Designing a minibinder for a glycerophosphoryl diester phosphodiesterase

Target, from Bacteroidota: MHKIAHRINTIEQLKALTDKSLGVELDLRYEGKDLVLHHDALRAGDLHFEDYLKEYHQTGTMILNVKTEGIEEEVLRLLQKYNVTNYFFLDLSLPFLIKYMKKGESKIAIRYSEYEPIELALAFAGKIEWVWVDCFSHLPLDSHTYKQLKDAGFKICLVSPELQAHPLEWIETFKKQLDGLEIDAVCTKKPELW

Starting binder: SLEILEKEAGDFLMTAIKNRGRIFVFISYKGRTSMILDKKNKKLDIDEFREKFKENGFGDLITEKSLRILFKALLKFNQ

Predicted structure:
């Protein structure tokens, strides 16, 4: 299971990752004309994505959480410029997901949760590569839904429970519930606990 | 494909997705996208459709002409 560090939005956070095989999840938006890393809206002085990329040396997957619709073309240009090829987009609006899928971008995640049903994700089978499995009250992934997603050709990225403000003890509960299932990646604040 | 419909009317974009007898309808307006319908029943009526626009804050923004253009496309897609 590939481990992806959640919310690595600064150069200091990047440098703190001593394991260069870890992936990163990061948050991207426009602030005016500037493509910057920031999770919350209405902040100034955020790090430019290009400056982040100059310091980026991880071999793991980069998860690009899109906070501003319409940034995707500039993101792709910069990823190509800095030769980042192991990535996927997260939280694209549906029109922009379809737009970039039709342009041939398959490194995109669609959500599956208690509120985003599996039938929506399955409609994109063979067209995009990832499902982002989120848990608001319980883990929606079981052996049946796992088989549906894997038979459809998806890679599965699990959201670790602490990302939804659940206690860290839920990580062990999730590991027991997922026993015998091969999860492709987990996004977590605690890579050492997976 | 018959599984995904995109239809524009006025400033609105409707994206409808159908799989395994379930239909999802999303409305995008000025860069914001909302799911307005998630339904297993194939029978749609225009009054229900109009109410879903109101429930999602689009009721005063969509014209009756645009609503009917979108609804006609959705009926054809749902067949």
């Amino acid at each position: 299971m590939h481990k992806i560090a959640h919310r690595i939005n600064t150069i200091e956070q990047l440098k703190a990752l001593t394991d260069k095989s870890l992936g990163v999840e990061l948050d991207l938006r426009y602030e005016g004309k500037d493509l910057v890393l920031h999770h919350d809206a209405l902040r100034a002085g955020d790090l430019h994505f290009e400056d982040y990329l100059k310091e980026y040396h991880q071999t793991g997957t980069m998860i690009l959480n899109v906070k501003t619709e319409g940034i995707e073309e500039e993101v792709l240009r910069l990823l190509q410029k800095y030769n980042v090829t192991n990535y996927f987009f997260l939280d694209l609006s549906l029109p922009f997901l379809i737009k970039y899928m039709k342009k041939g971008e398959s490194k995109i995640a669609i959500r599956y949760s208690e509120y985003e049903p599996i039938e929506l994700a399955l409609a994109f089978a063979g067209k995009i590569e990832w499902v982002w499995v989120d848990c608001f009250s319980h883990l929606p992934l079981d052996s049946h839904t796992y088989k549906q997603l894997k038979d459809a050709g998806f890679k599965i990225c699990l959201v670790s429970p602490e990302l939804q403000a659940h206690p860290l003890e839920w990580i062990e509960t999730f590991k027991k519930q997922l026993d015998g299932l091969e999860i492709d990646a987990v996004c977590t604040k605690k890579p050492e606990l997976w | 494909s018959l599984e995904i419909l995109e239809k524009e009317a006025g400033d609105f974009l409707m994206t409808a997705i159908k799989n395994r007898g379930r239909i999802f309808v999303f409305i995008s307006y000025k860069g914001r996208t909302s799911m307005i319908l998630d339904k297993k029943n194939k029978k749609l009526d225009i009054d229900e459709f109009r109410e879903k626009f109101k429930e999602n804050g689009f009721g005063d923004l969509i014209t009756e002409k645009s609503l009917r253009i979108l609804f006609k496309a959705l009926l054809k897609f749902n067949q």

All structures and binding effects here are computed; none are measured.

1. Problem: Binder R22 forms a salt bridge with target E119, and binder S28 grazes target P95. Is R22K+S28V predicted to be good or bad for binding? Solution: Very bad. No reliable bound arrangement emerges. Lysine keeps the charge, so its shorter reach or crowding by valine may be responsible. The starting binder remains the working design.

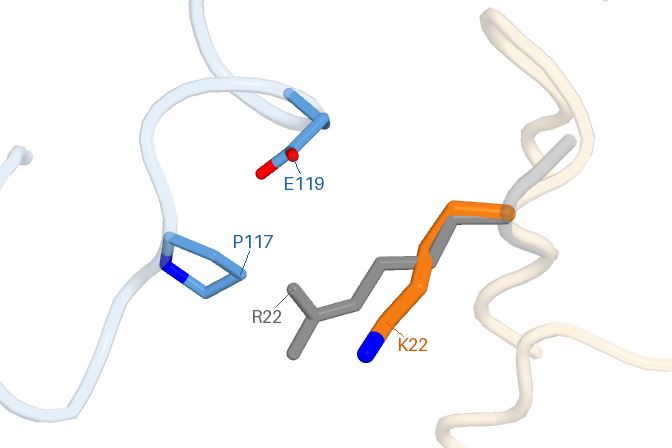
R22K overlaid on the earlier pose near target P117 and E119, with the old side chain gray, the new one orange and target residues blue. Dashes in these pictures mark polar contacts in a single prediction; some don't hold up in repeat predictions, and the text doesn't count them.

2. Problem: Binder I17 rests against target L94 and F124, while K43, in a binder loop, has no lasting contact. Is I17V+K43P a predicted gain, loss or wash? Solution: A gain, and this becomes the working design. V17 touches only F124, and P43 stays off the target. The smaller valine may fit better, or proline may stiffen the loop; the two cannot be separated.

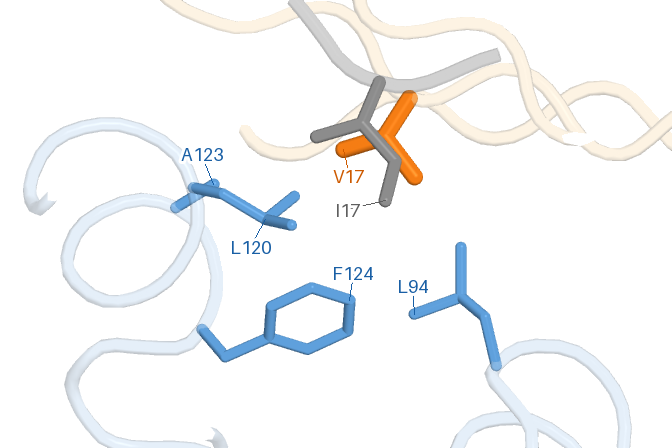
I17V with target L94, L120, A123 and F124.

3. Problem: Binder F24 lies against target P117, E119 and L120, and binder T33 skims target E69, S93 and P95. How does F24R+T33S compare with the working design on predicted binding? Solution: Far behind it, with no dependable complex. Although arginine could pair with E119, it probably covers the nonpolar P117 and L120 poorly.

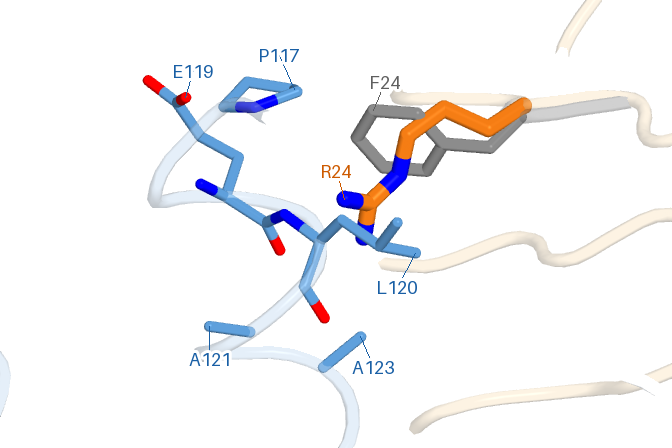
F24R overlaid on the earlier pose near target P117, E119 and L120.

4. Problem: Binder L2 contacts target M101, A123 and F124, and binder F26 contacts target L94 and L120. Can L2F+F26L be expected to benefit binding? Solution: No, it is strongly detrimental, and the binder's placement becomes uncertain. Both positions stay hydrophobic, which suggests that shape matters at one or both.

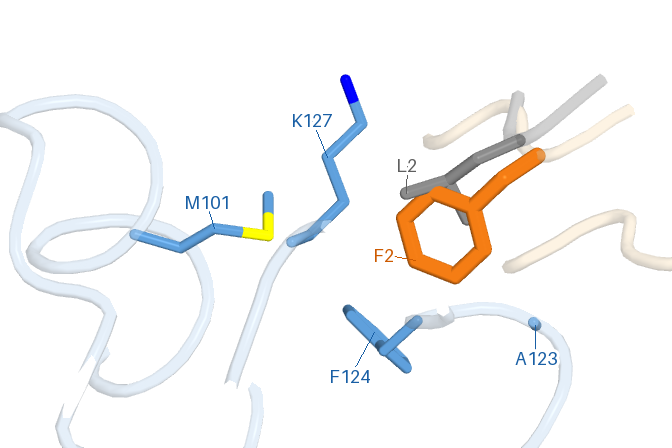
L2F overlaid on the earlier pose near target M101, A123, F124 and K127.

5. Problem: Binder E6, which starts out paired with target K102, changes along with F24, the ring over target P117, E119 and L120. Does E6K+F24I tighten or loosen modelled binding? Solution: It loosens it greatly, leaving no convincing pose. Lysine may repel K102, and isoleucine lacks the broad face of a ring.

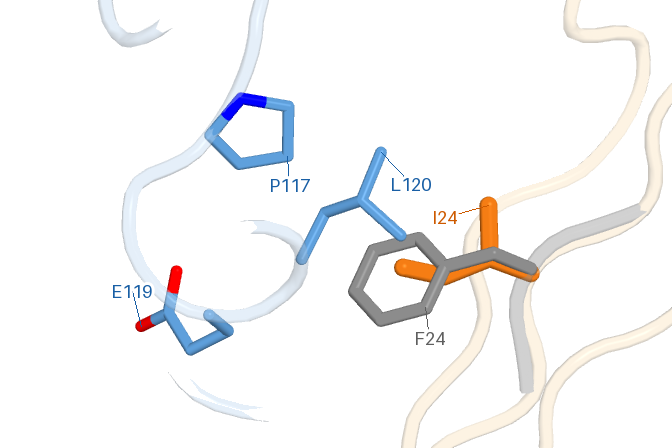
F24I overlaid on the earlier pose near target P117, E119 and L120.

6. Problem: Binder R22 holds its salt bridge to target E119, and binder loop residue L44 makes no regular contact. The budget covers only variants predicted to improve binding. Does R22N+L44V qualify? Solution: It qualifies and becomes the working design. N22 still touches E119, without the salt bridge, and V44 stays clear of the target. The contacts do not explain the gain, but a charge at position 22 appears dispensable.

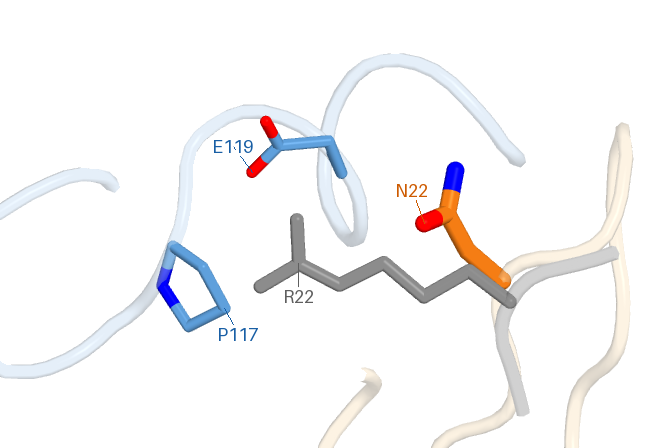
R22N with target P117 and E119.

7. Problem: Binder E6 now only brushes target K102, and binder T33 lightly touches target E69, S93 and P95. Is E6S+T33N good or bad for predicted binding? Solution: Very bad. No trustworthy complex forms. Such faint contacts explain little, though replacing threonine, which favors strands, might unsettle the binder's sheet.

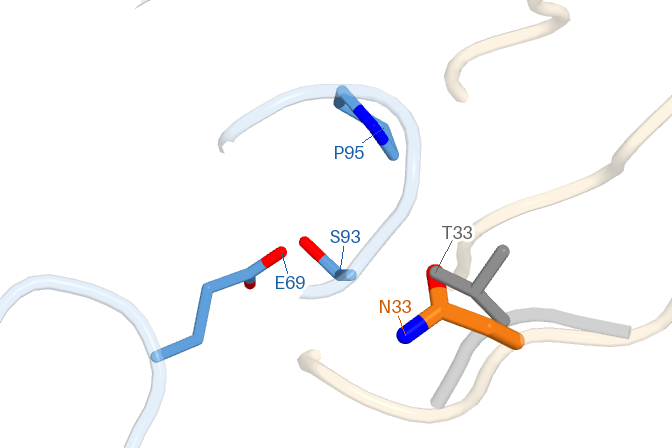
T33N with target E69, S93 and P95.

8. Problem: Binder I4 sits against target I98, and binder M35 just reaches target Y115 and P117. Is I4V+M35Y a gain, loss or wash in the prediction? Solution: A large loss, with no clear docking position. Valine may fall short of I98, or the rigid tyrosine may crowd a space that suits flexible methionine.

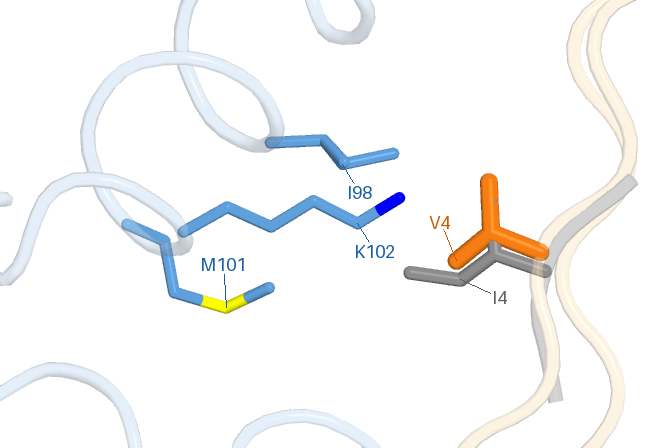
I4V with target I98, M101 and K102.

9. Problem: Binder F26 covers target L94 and L120, and binder loop residue K39 forms a salt bridge with target E119 in the working design. Where does F26M+K39F stand on predicted binding? Solution: Far behind the working design, without a reliable pose. The pair removes both a ring from the leucines and a positive charge from beside E119, and either could matter.

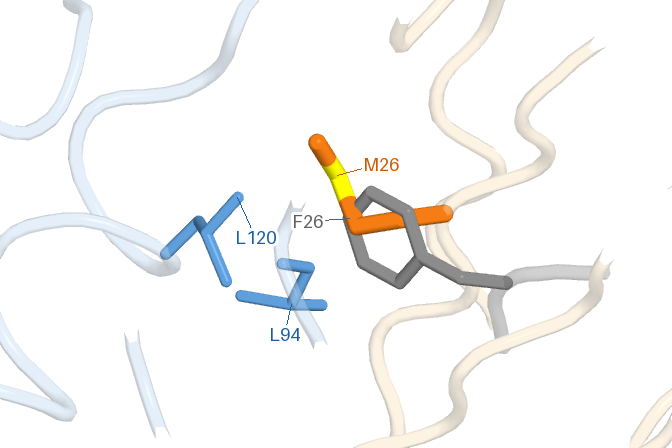
F26M with target L94 and L120.

10. Problem: Binder F24 spans target P117, E119 and L120, and binder K39 pairs with the same E119. Is F24P+K39R expected to help engage the target? Solution: No, it is highly detrimental, and no credible complex results. Arginine keeps the charge, so proline is the likelier cause: it removes the aromatic ring and a backbone hydrogen-bond donor from a strand.

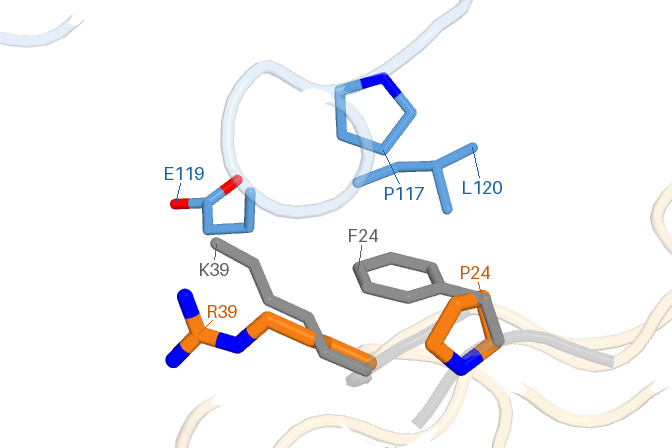
F24P+K39R overlaid on the earlier pose near target P117, E119 and L120.

11. Problem: Binder L2 now rests on target A123 and F124, and binder T33 grazes target E69, S93 and P95. With L2M+T33S, is predicted binding tightened or loosened? Solution: Loosened, by the look of it. M2 keeps both contacts and adds target K127, while S33 no longer reaches E69. Branched side chains may fit these sites better. Because a pose survives with T33S, F24R looks more responsible for the outcome of trial 3.

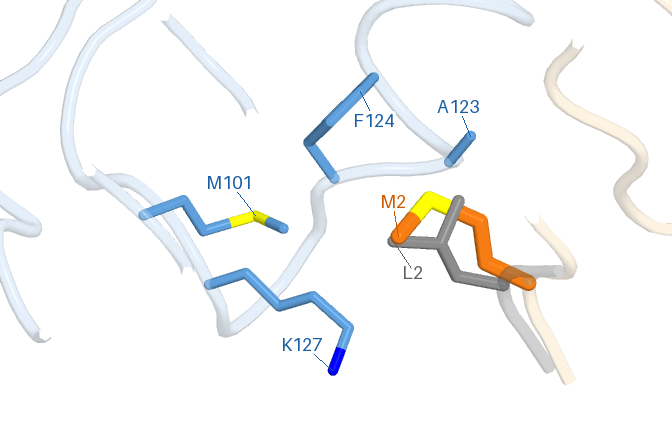
L2M with target M101, A123, F124 and K127.

12. Problem: Binder F26 lies on target L94 and L120, and binder K39 is paired with target E119. Does F26Y+K39R earn a place in a budget reserved for predicted improvements? Solution: It doesn't; expected binding drops sharply. Y26 and R39 retain those contacts, and binder V17 adds target L120, so the contacts do not account for the drop. Placing tyrosine's hydroxyl among leucines may be costly, though arginine could contribute.

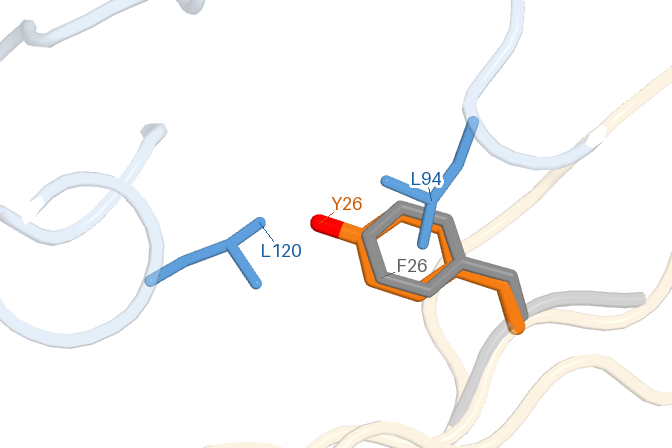
F26Y with target L94 and L120.

13. Problem: Neither E8, in the binder's first strand, nor L67, in its second helix, consistently touches the target. Is E8Y+L67F predicted to be good or bad for binding? Solution: Neither, and the working design stays. Both new rings also lack steady target contacts, which probably explains the indifference.

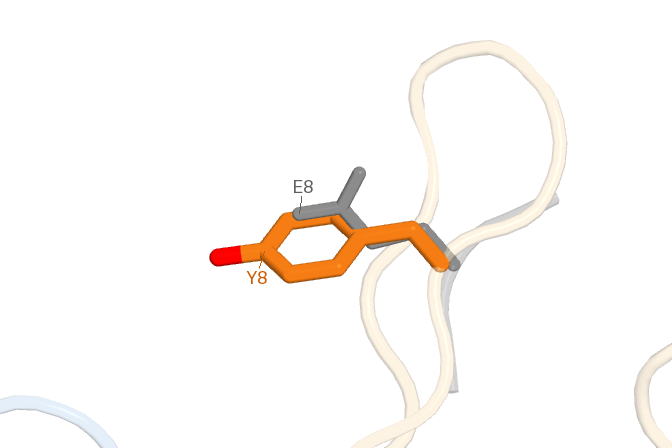
E8Y, with no target residue close enough to draw.

14. Problem: Binder V17 touches target F124, and binder N22 touches target E119. Is V17I+N22Y a computed gain, loss or wash? Solution: A loss. I17 contacts target L94 instead of F124, and Y22 stays against E119. This agrees with trial 2 in hinting that valine suits position 17, but the bulky tyrosine could equally be the cause.

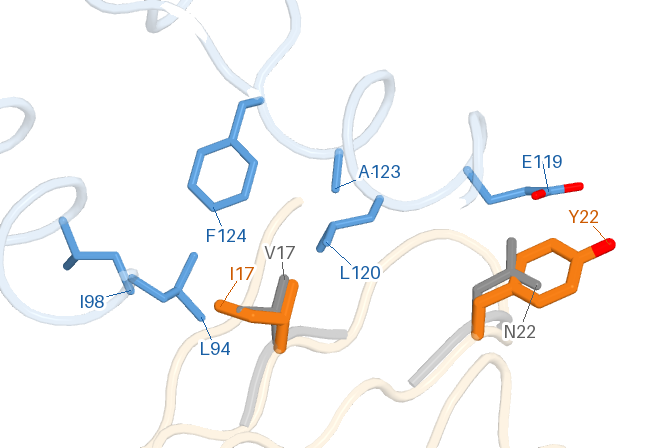
V17I+N22Y with target L94, I98, E119, L120, A123 and F124.

15. Problem: Binder N19 rests on target A123, and binder F26 on target L94 and L120. How does N19R+F26T compare with the working design on modelled binding? Solution: Far behind it. R19 keeps its A123 contact and hydrogen-bonds to the target backbone at A123 and A125, while binder T33 gains a hydrogen bond to target E69. However, T26 reaches only L94, and binder V17 loses target F124. The new polar bonds apparently cannot repay the lost hydrophobic packing.

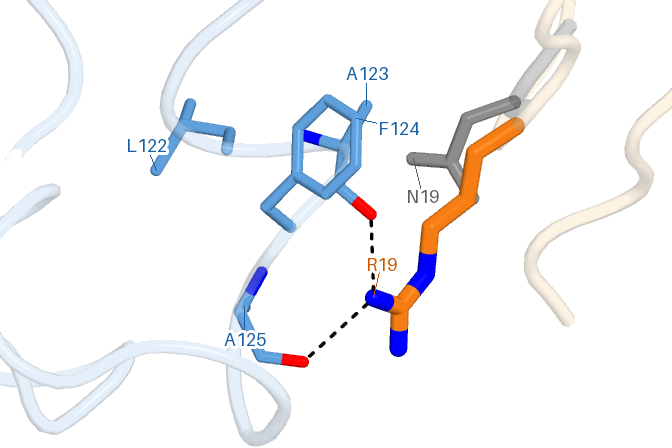
N19R with target L122, A123, F124 and A125.

16. Problem: Binder E6 brushes target K102, and binder T33 skims target E69, S93 and P95. Can E6W+T33S be expected to benefit binding? Solution: No, it is severely detrimental, and the pose becomes unreliable. T33S keeps a pose in trial 11, so suspicion falls on tryptophan, which may be too bulky or may forfeit a useful attraction to K102.

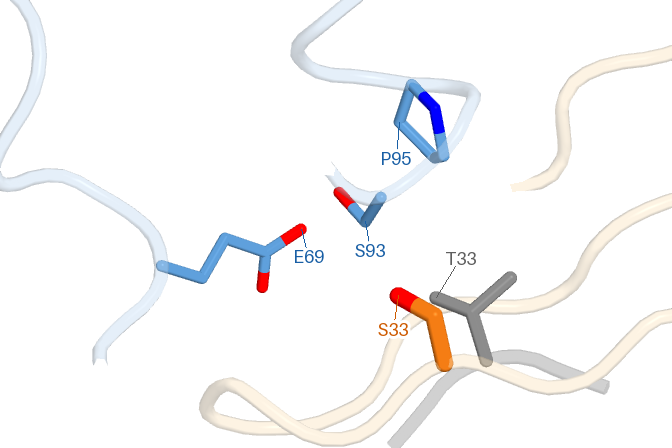
T33S with target E69, S93 and P95.

The best design overall comes from trial 6 and carries I17V+R22N+K43P+L44V. Its modelled interface is confident, and its predicted binding is far better than the starting binder's.

Final binder: SLEILEKEAGDFLMTAVKNRGNIFVFISYKGRTSMILDKKNKPVDIDEFREKFKENGFGDLITEKSLRILFKALLKFNQ

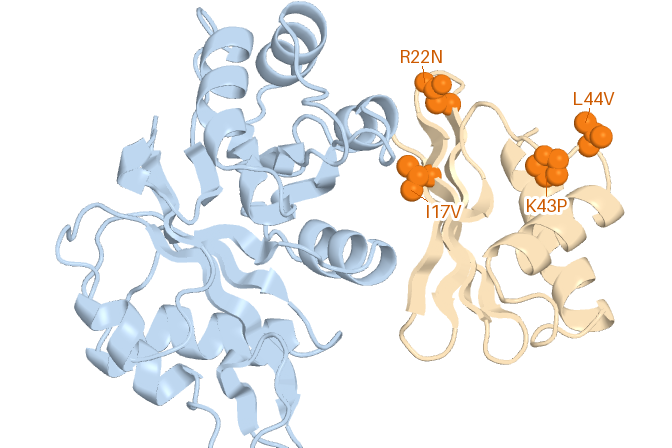
The final complex, with the target pale blue, the binder pale orange and side chains that differ from the start as orange spheres.

The predictions favor a binder sheet that lays nonpolar side chains across the target's helices. At its center are binder F24, over target P117, E119 and L120, and binder F26, over target L94 and L120. Every variant replacing either phenylalanine fares far worse. Around them, binder L2 meets target A123 and F124, I4 meets target I98, L13 meets target P95, T15 meets target L94, and V17 meets target F124. Modestly sized, branched side chains appear to suit this rim, although L13 and T15 are never varied.

At the polar edge, the favored design has N19 on target A123, neutral N22 beside target E119, and K39 supplying the salt bridge to E119. The predictions also favor retaining binder E6 and T33, despite their light contacts. They argue against trading hydrophobic coverage for hydrogen bonds, putting proline in a contact strand, or adding bulk at the rim. Because every trial changes two residues, these preferences for individual positions remain inferences.